Biochemist: The target is the flagellar protein FlgN from Betaproteobacteria.

Target sequence: MPTQQRINDLTTYVAQWKAALAQLTEYRDTLLKINTKGVSLTDEAGNDLLQQRINTNDAAVLEHQRILIGMQSLLDRALSGENV

Starting binder: LRIYFANNDDDDDDNKILKKHVNKIVEKAKGYISDKKSDKDIDDITEELKEAVEEQMKKVMKKTKLDSDFLKALFSVVLEILIEEIKKAKEAQ

The predicted pose of the binder on its target:
Amino acid sequence: MPTQQRINDLTTYVAQWKAALAQLTEYRDTLLKINTKGVSLTDEAGNDLLQQRINTNDAAVLEHQRILIGMQSLLDRALSGENV
Amino acid sequence: LRIYFANNDDDDDDNKILKKHVNKIVEKAKGYISDKKSDKDIDDITEELKEAVEEQMKKVMKKTKLDSDFLKALFSVVLEILIEEIKKAKEAQ
Repeated sequence: MPTQQRINDLTTYVAQWKAALAQLTEYRDTLLKINTKGVSLTDEAGNDLLQQRINTNDAAVLEHQRILIGMQSLLDRALSGENV
Repeated sequence: LRIYFANNDDDDDDNKILKKHVNKIVEKAKGYISDKKSDKDIDDITEELKEAVEEQMKKVMKKTKLDSDFLKALFSVVLEILIEEIKKAKEAQ
């Protein structure tokens, strides 16, 4: 049986990762709203700086989703009595 | 560094005003990048640029019918991007 402290820690970590993912998702929506209005910012090399920020945010969303899936699995296993 | 603010609707006077005021912020940021004699730290630069962003955003709000939530989002993202570019330029120096 995992300790109550371990279960409490995993519950907190899951909540923190969910909150971080929600913030990244909200930020993505903001960036897309700007992009949909036809606004672009281009540097001298021709790089679309807004699109770069969207791409970086998308990568962060995917990474946070992967971490959250793993963390949720650990919590679920701990709640079922598995010593994780 | 040259940042252009392009818009596909050239007939929209509100978008022309927006572009003009955003470009003033861009030019101020480029000044921080090119100023080799300044020893201002990034916190000072950030506050000065934030004040310029707020000033220009208020002017756009007064002069146009553009949605205020959109303007707040746009100017906030522009500020973030420009601060990152300034940080990169200072680290390269």

Structural biologist: None of these binders has been made or assayed, so all structures and binding effects are computed predictions.

Biochemist: What do Y4->F and V78->M do to the binder?

Structural biologist: Predicted binding is about unchanged, so the starting design remains the incumbent. In the binder's first strand, Y4 makes a backbone hydrogen bond with target T42, whereas F4 bonds to S40 and rests against T42. Neither side chain at 78, in the third helix, keeps hold of the target.

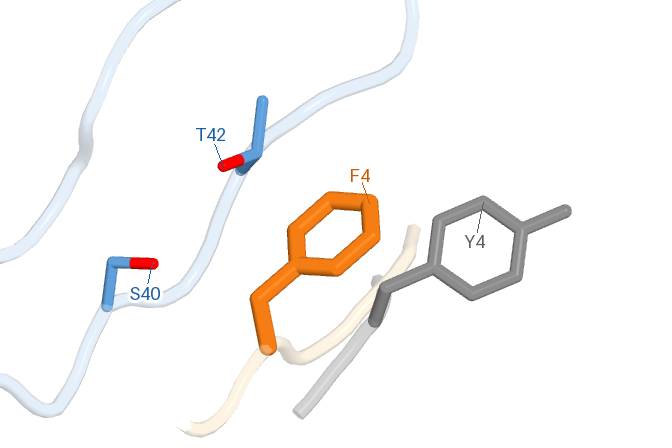
Y4->F beside target S40 and T42, with the old side chain gray, the new one orange and target residues blue. Throughout, dashed lines are the polar contacts of just the one model drawn; the text follows the consensus of the predictions, so the two can differ.

Biochemist: And L1->F with R2->V, at the N-terminus?

Structural biologist: They are expected to make little difference and are not kept. L1 lies against target D43, while F1 only grazes E44. V2 retains the backbone pairing that R2 has with target E44, which needs no particular side chain.

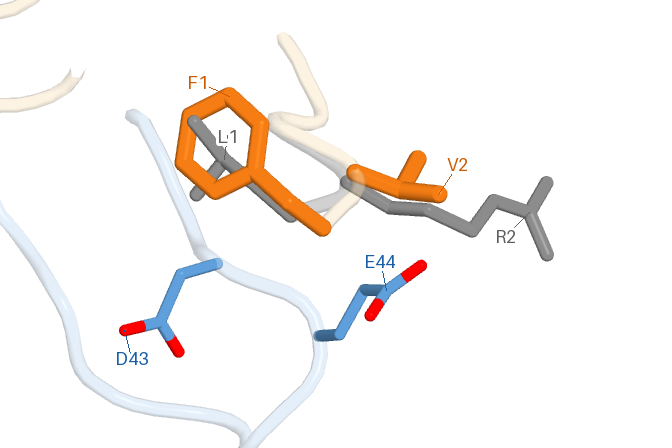
L1->F and R2->V near target D43 and E44.

Biochemist: How about F70->I and A73->K, in the third helix?

Structural biologist: That variant is predicted to bind worse. The F70 ring covers target I34 and K37, but the smaller isoleucine loses both. K73 leans on target T30, which alanine only brushes. Lost nonpolar contact is a plausible cause, though the lysine may contribute.

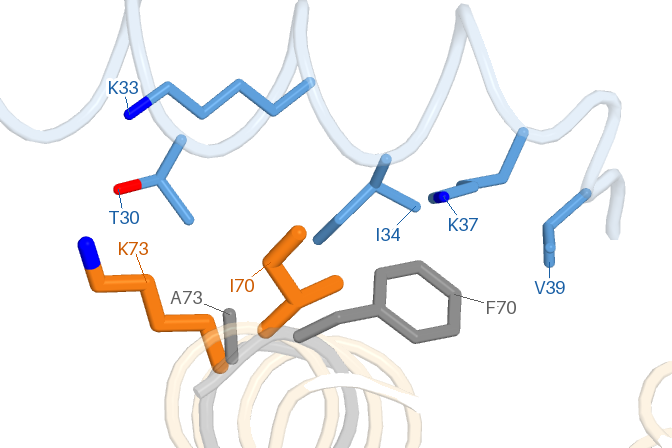
F70->I and A73->K facing target T30, K33, I34, K37 and V39.

Biochemist: What comes of D10->F with V60->A?

Structural biologist: We get what is expected to be a stronger binder, and it becomes the incumbent. Loop residue D10 has no lasting contact, whereas F10 lies against target K37, whose long carbon chain can suit an aromatic ring. Binder F70 also gains target V39, and A73 gains K33 and I34. Position 60, in the second helix, stays off the interface, so F10 is the likelier contributor, but it is not isolated.

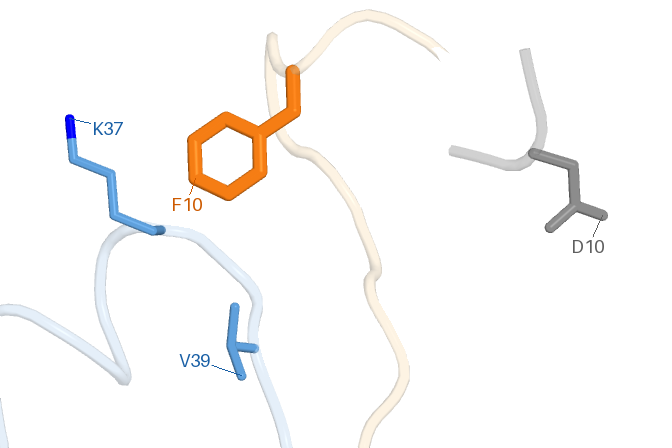
D10->F beside target K37 and V39, with the old binder overlaid on the new pose.

Biochemist: Where do F5->L and A73->E take that design?

Structural biologist: To weaker predicted binding. Strand residue 5 moves from target V39 to L41. E73 forms a salt bridge with target K33 but gives up I34, while binder F70 loses V39 and L74 loses I34. The new charge pair apparently cannot repay the disturbed hydrophobic contacts.

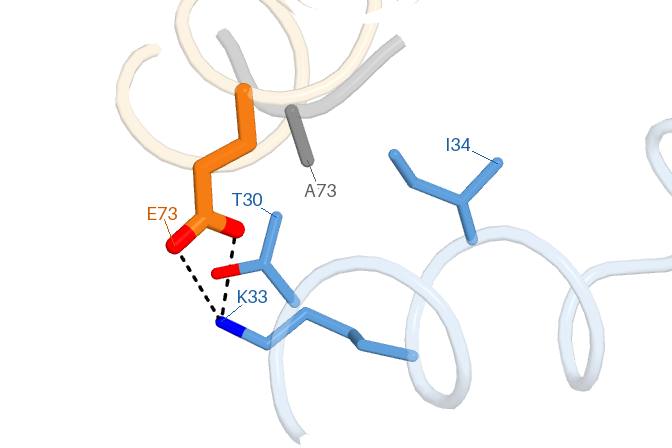
A73->E beside target T30, K33 and I34.

Biochemist: What about Y4->T with F70->Q?

Structural biologist: The pair is predicted to bind much worse. T4 keeps the backbone bond to target S40 and adds a hydrogen bond there, but leaves T42. Polar Q70 merely skims target K37, where phenylalanine covers I34, K37 and V39. Binder A73 and L74 also come off I34, suggesting that the ring helps seat the helix.

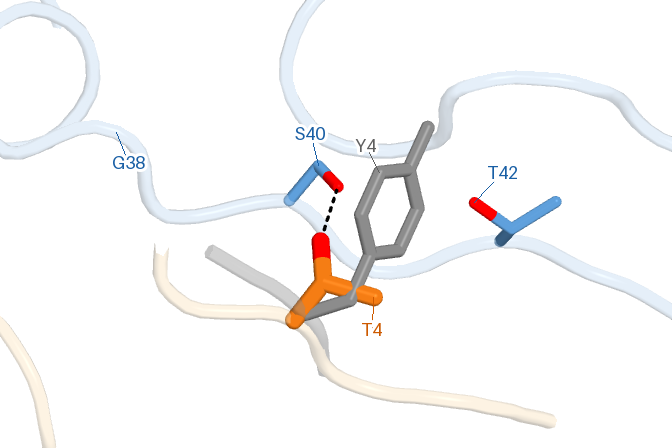
Y4->T near target G38, S40 and T42.

Biochemist: Farther along the third helix, how do I81->K and E84->Q fare?

Structural biologist: A far weaker binder is expected. I81 sits against target L49 and R53; K81 keeps L49 but turns to a salt bridge with D43. Neutral Q84 loses the salt bridge that glutamate makes with target R53. Both positions thus abandon that arginine, which probably matters.

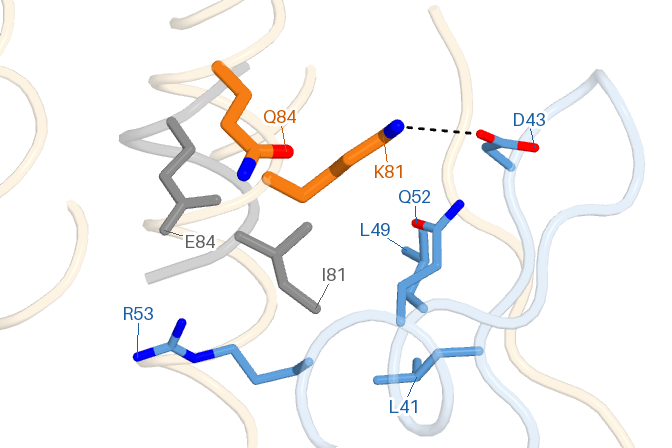
I81->K and E84->Q among target L41, D43, L49, Q52 and R53.

Biochemist: What happens in the round with Y4->H and I81->L?

Structural biologist: This design is predicted to bind better and takes over as the incumbent. H4 preserves tyrosine's backbone bond to target S40 and contact with T42, and adds a hydrogen bond to T42. L81 holds target L49 and R53 and also reaches L41, perhaps because leucine branches farther from the backbone. Either substitution could supply the gain.

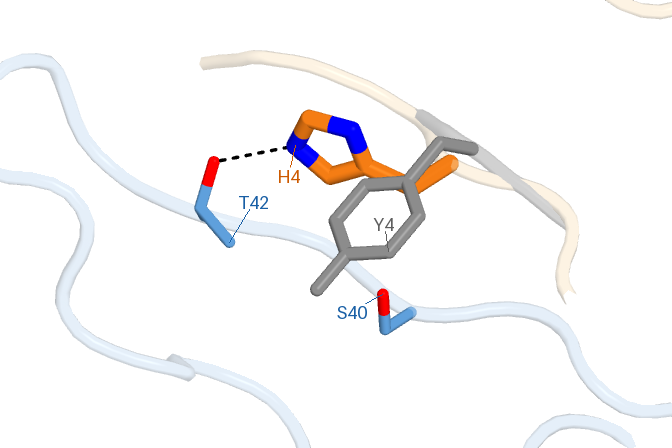
Y4->H beside target S40 and T42.

Biochemist: And A73->K together with L74->K?

Structural biologist: Predicted binding is much worse. In the incumbent, A73 nestles against target T30, K33 and I34, and L74 against I34 and L41. K73 finds no stable partner, K74 hydrogen-bonds to the backbone of target K37, and the binder settles in a different position. Lysines seem ill suited to a hydrophobic patch bordered by the target's own lysines.

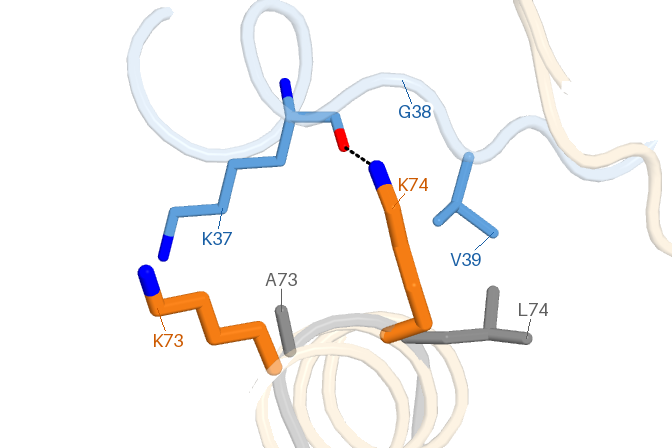
A73->K and L74->K near target K37, G38 and V39, with the old binder overlaid on the new pose.

Biochemist: What of the loop substitutions A6->D and D41->S?

Structural biologist: The variant is expected to bind about as well, so the incumbent stays. D6 makes the same backbone hydrogen bond to target G38 as alanine does, and binder position 41 is out of contact either way.

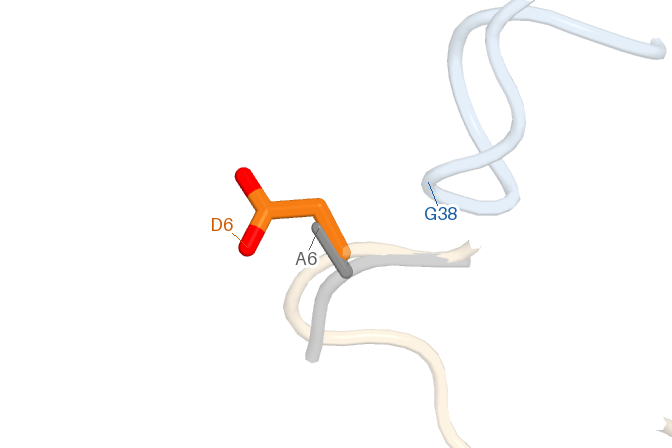
A6->D beside target G38.

Biochemist: How does H4->T with E80->W turn out?

Structural biologist: It is predicted to bind worse. T4 still pairs with target S40 and touches T42, but lacks histidine's hydrogen bond to T42. In the third helix, E80 hydrogen-bonds to target Y27 and forms a salt bridge with R53; tryptophan merely lies against them. Polar losses at either position may be responsible.

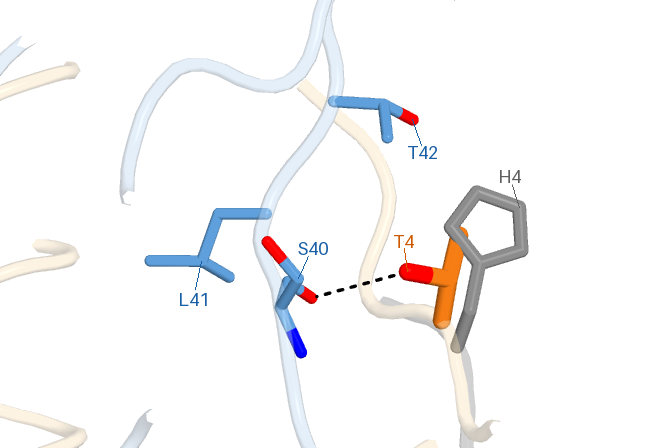
H4->T beside target S40, L41 and T42.

Biochemist: Suppose the substitutions are E80->Y and E84->K.

Structural biologist: Then a much weaker binder is expected. Y80 hydrogen-bonds to target R53 but leaves Y27, K84 makes no lasting contact, and binder L81 slips off R53. Neither salt bridge survives, and the lysine may repel the arginine.

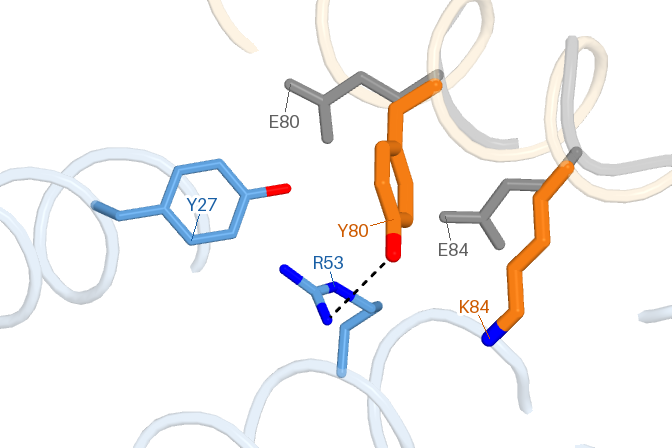
E80->Y and E84->K near target Y27 and R53.

Biochemist: What do I3->N and L74->V give?

Structural biologist: A design predicted to bind worse. Strand residue I3 rests on target V39 and L41, whereas polar N3 hardly engages. The shorter V74 keeps target I34 but loses L41, and binder H4 lets go of T42. Strand and helix both loosen around L41, which may explain the decline.

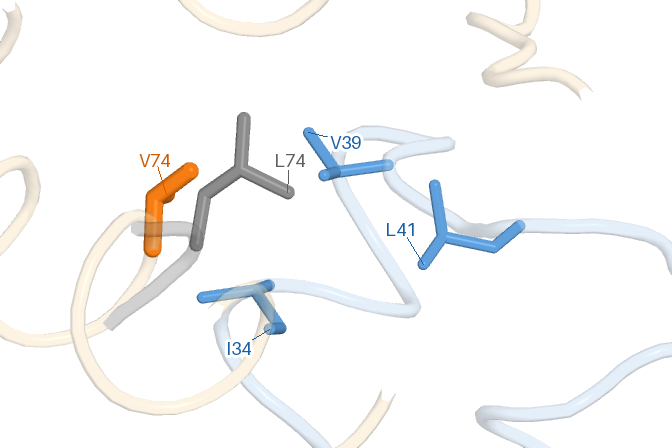
L74->V facing target I34, V39 and L41.

Biochemist: And E80->P with E84->D?

Structural biologist: Binding is again predicted to be worse. D84 maintains the salt bridge to target R53, but P80 loses Y27 and only brushes R53. Proline can also distort a helix, so position 80 is the likelier cause.

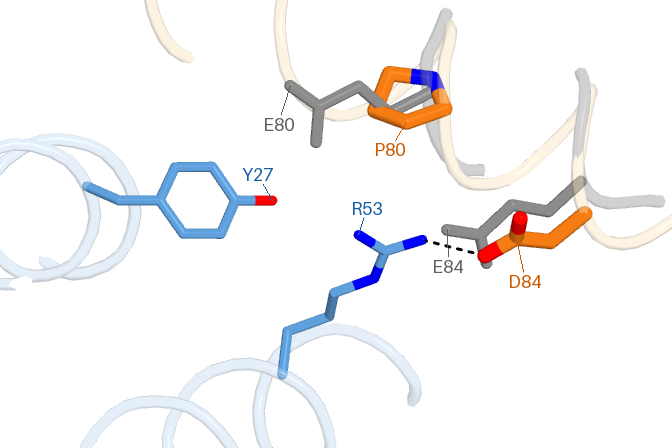
E80->P and E84->D near target Y27 and R53.

Biochemist: What is the effect of N8->E and V77->M?

Structural biologist: The result is expected to be a far weaker binder. Loop residue 8 loses its contact with target G38. In the third helix, V77 fits against target L31 and I34; M77 leaves L31 and stretches to L41, L50 and R53, while binder V78 loses L41. Methionine may crowd the site despite its wider reach, though E8 could share the blame.

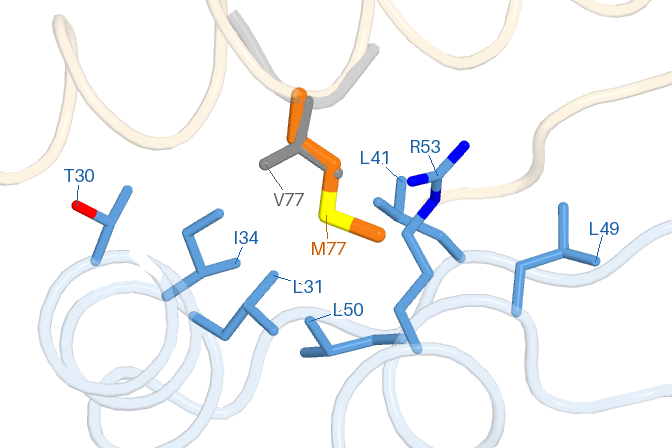
V77->M among target T30, L31, I34, L41, L49, L50 and R53.

Biochemist: How about L1->H with E85->R?

Structural biologist: That combination is predicted to bind far worse. L1 touches the target only lightly and E85, in the third helix, has no regular partner. Their replacements both engage target E44, H1 through a backbone hydrogen bond and R85 through a salt bridge. But the strand pairing slips, with binder H4 taking target T42 from R2 and releasing S40. That change of register may be the cost.

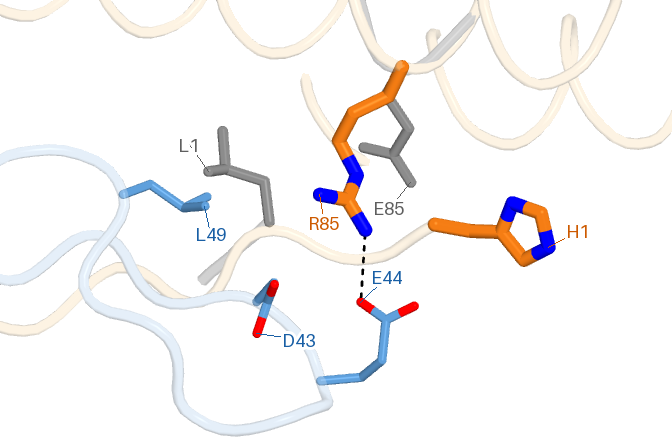
L1->H and E85->R near target D43, E44 and L49, with the old binder overlaid on the new pose.

Biochemist: And L1->I with E80->L?

Structural biologist: They are expected to make a weaker binder. I1 sits more firmly on target L41 and L49 than leucine does. L80 still touches target Y27, but loses the hydrogen bond to it and the salt bridge to R53, which probably outweighs that gain.

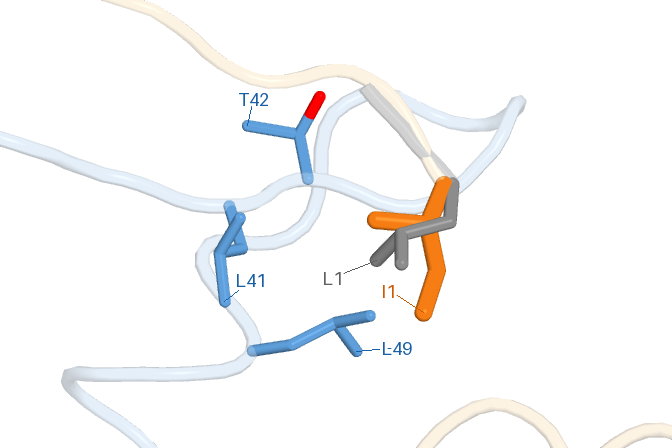
L1->I near target L41, T42 and L49.

Biochemist: Which design comes out best overall?

Structural biologist: The incumbent carrying D10->F, V60->A, Y4->H and I81->L. It is predicted to bind far better than the starting design, and its interface is modelled with confidence.

Final binder: LRIHFANNDFDDDDNKILKKHVNKIVEKAKGYISDKKSDKDIDDITEELKEAVEEQMKKAMKKTKLDSDFLKALFSVVLELLIEEIKKAKEAQ

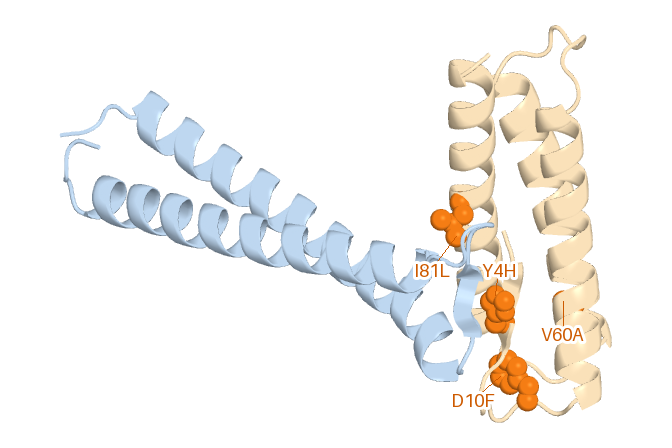
The final complex, with the target pale blue, the binder pale orange and side chains that differ from the start as orange spheres.

Biochemist: So what does this target want from a binder?

Structural biologist: The predictions favor a strand beside a largely hydrophobic helix face, though paired substitutions leave individual roles inferred. Binder positions 2, 4 and 6 pair through the backbone with target T42, S40 and G38, with histidine at 4 adding a hydrogen bond to T42. Nonpolar I3 and F5 cover target V39, I3 also meets L41, and aromatic F10 rests against K37.

On the helix, they favor a ring at 70, small alanine at 73, compact valine at 77 and leucines at 74 and 81, covering the target surface around L31, I34, V39, L41 and L49. Acidic side chains at 80 and 84 suit target R53, with E80 also bonding to Y27.

They disfavor charged or polar residues in the hydrophobic patch, extra bulk at 73 or 77, loss of the glutamate at 80, and new salt bridges that come at the expense of nonpolar contact or the strand's register.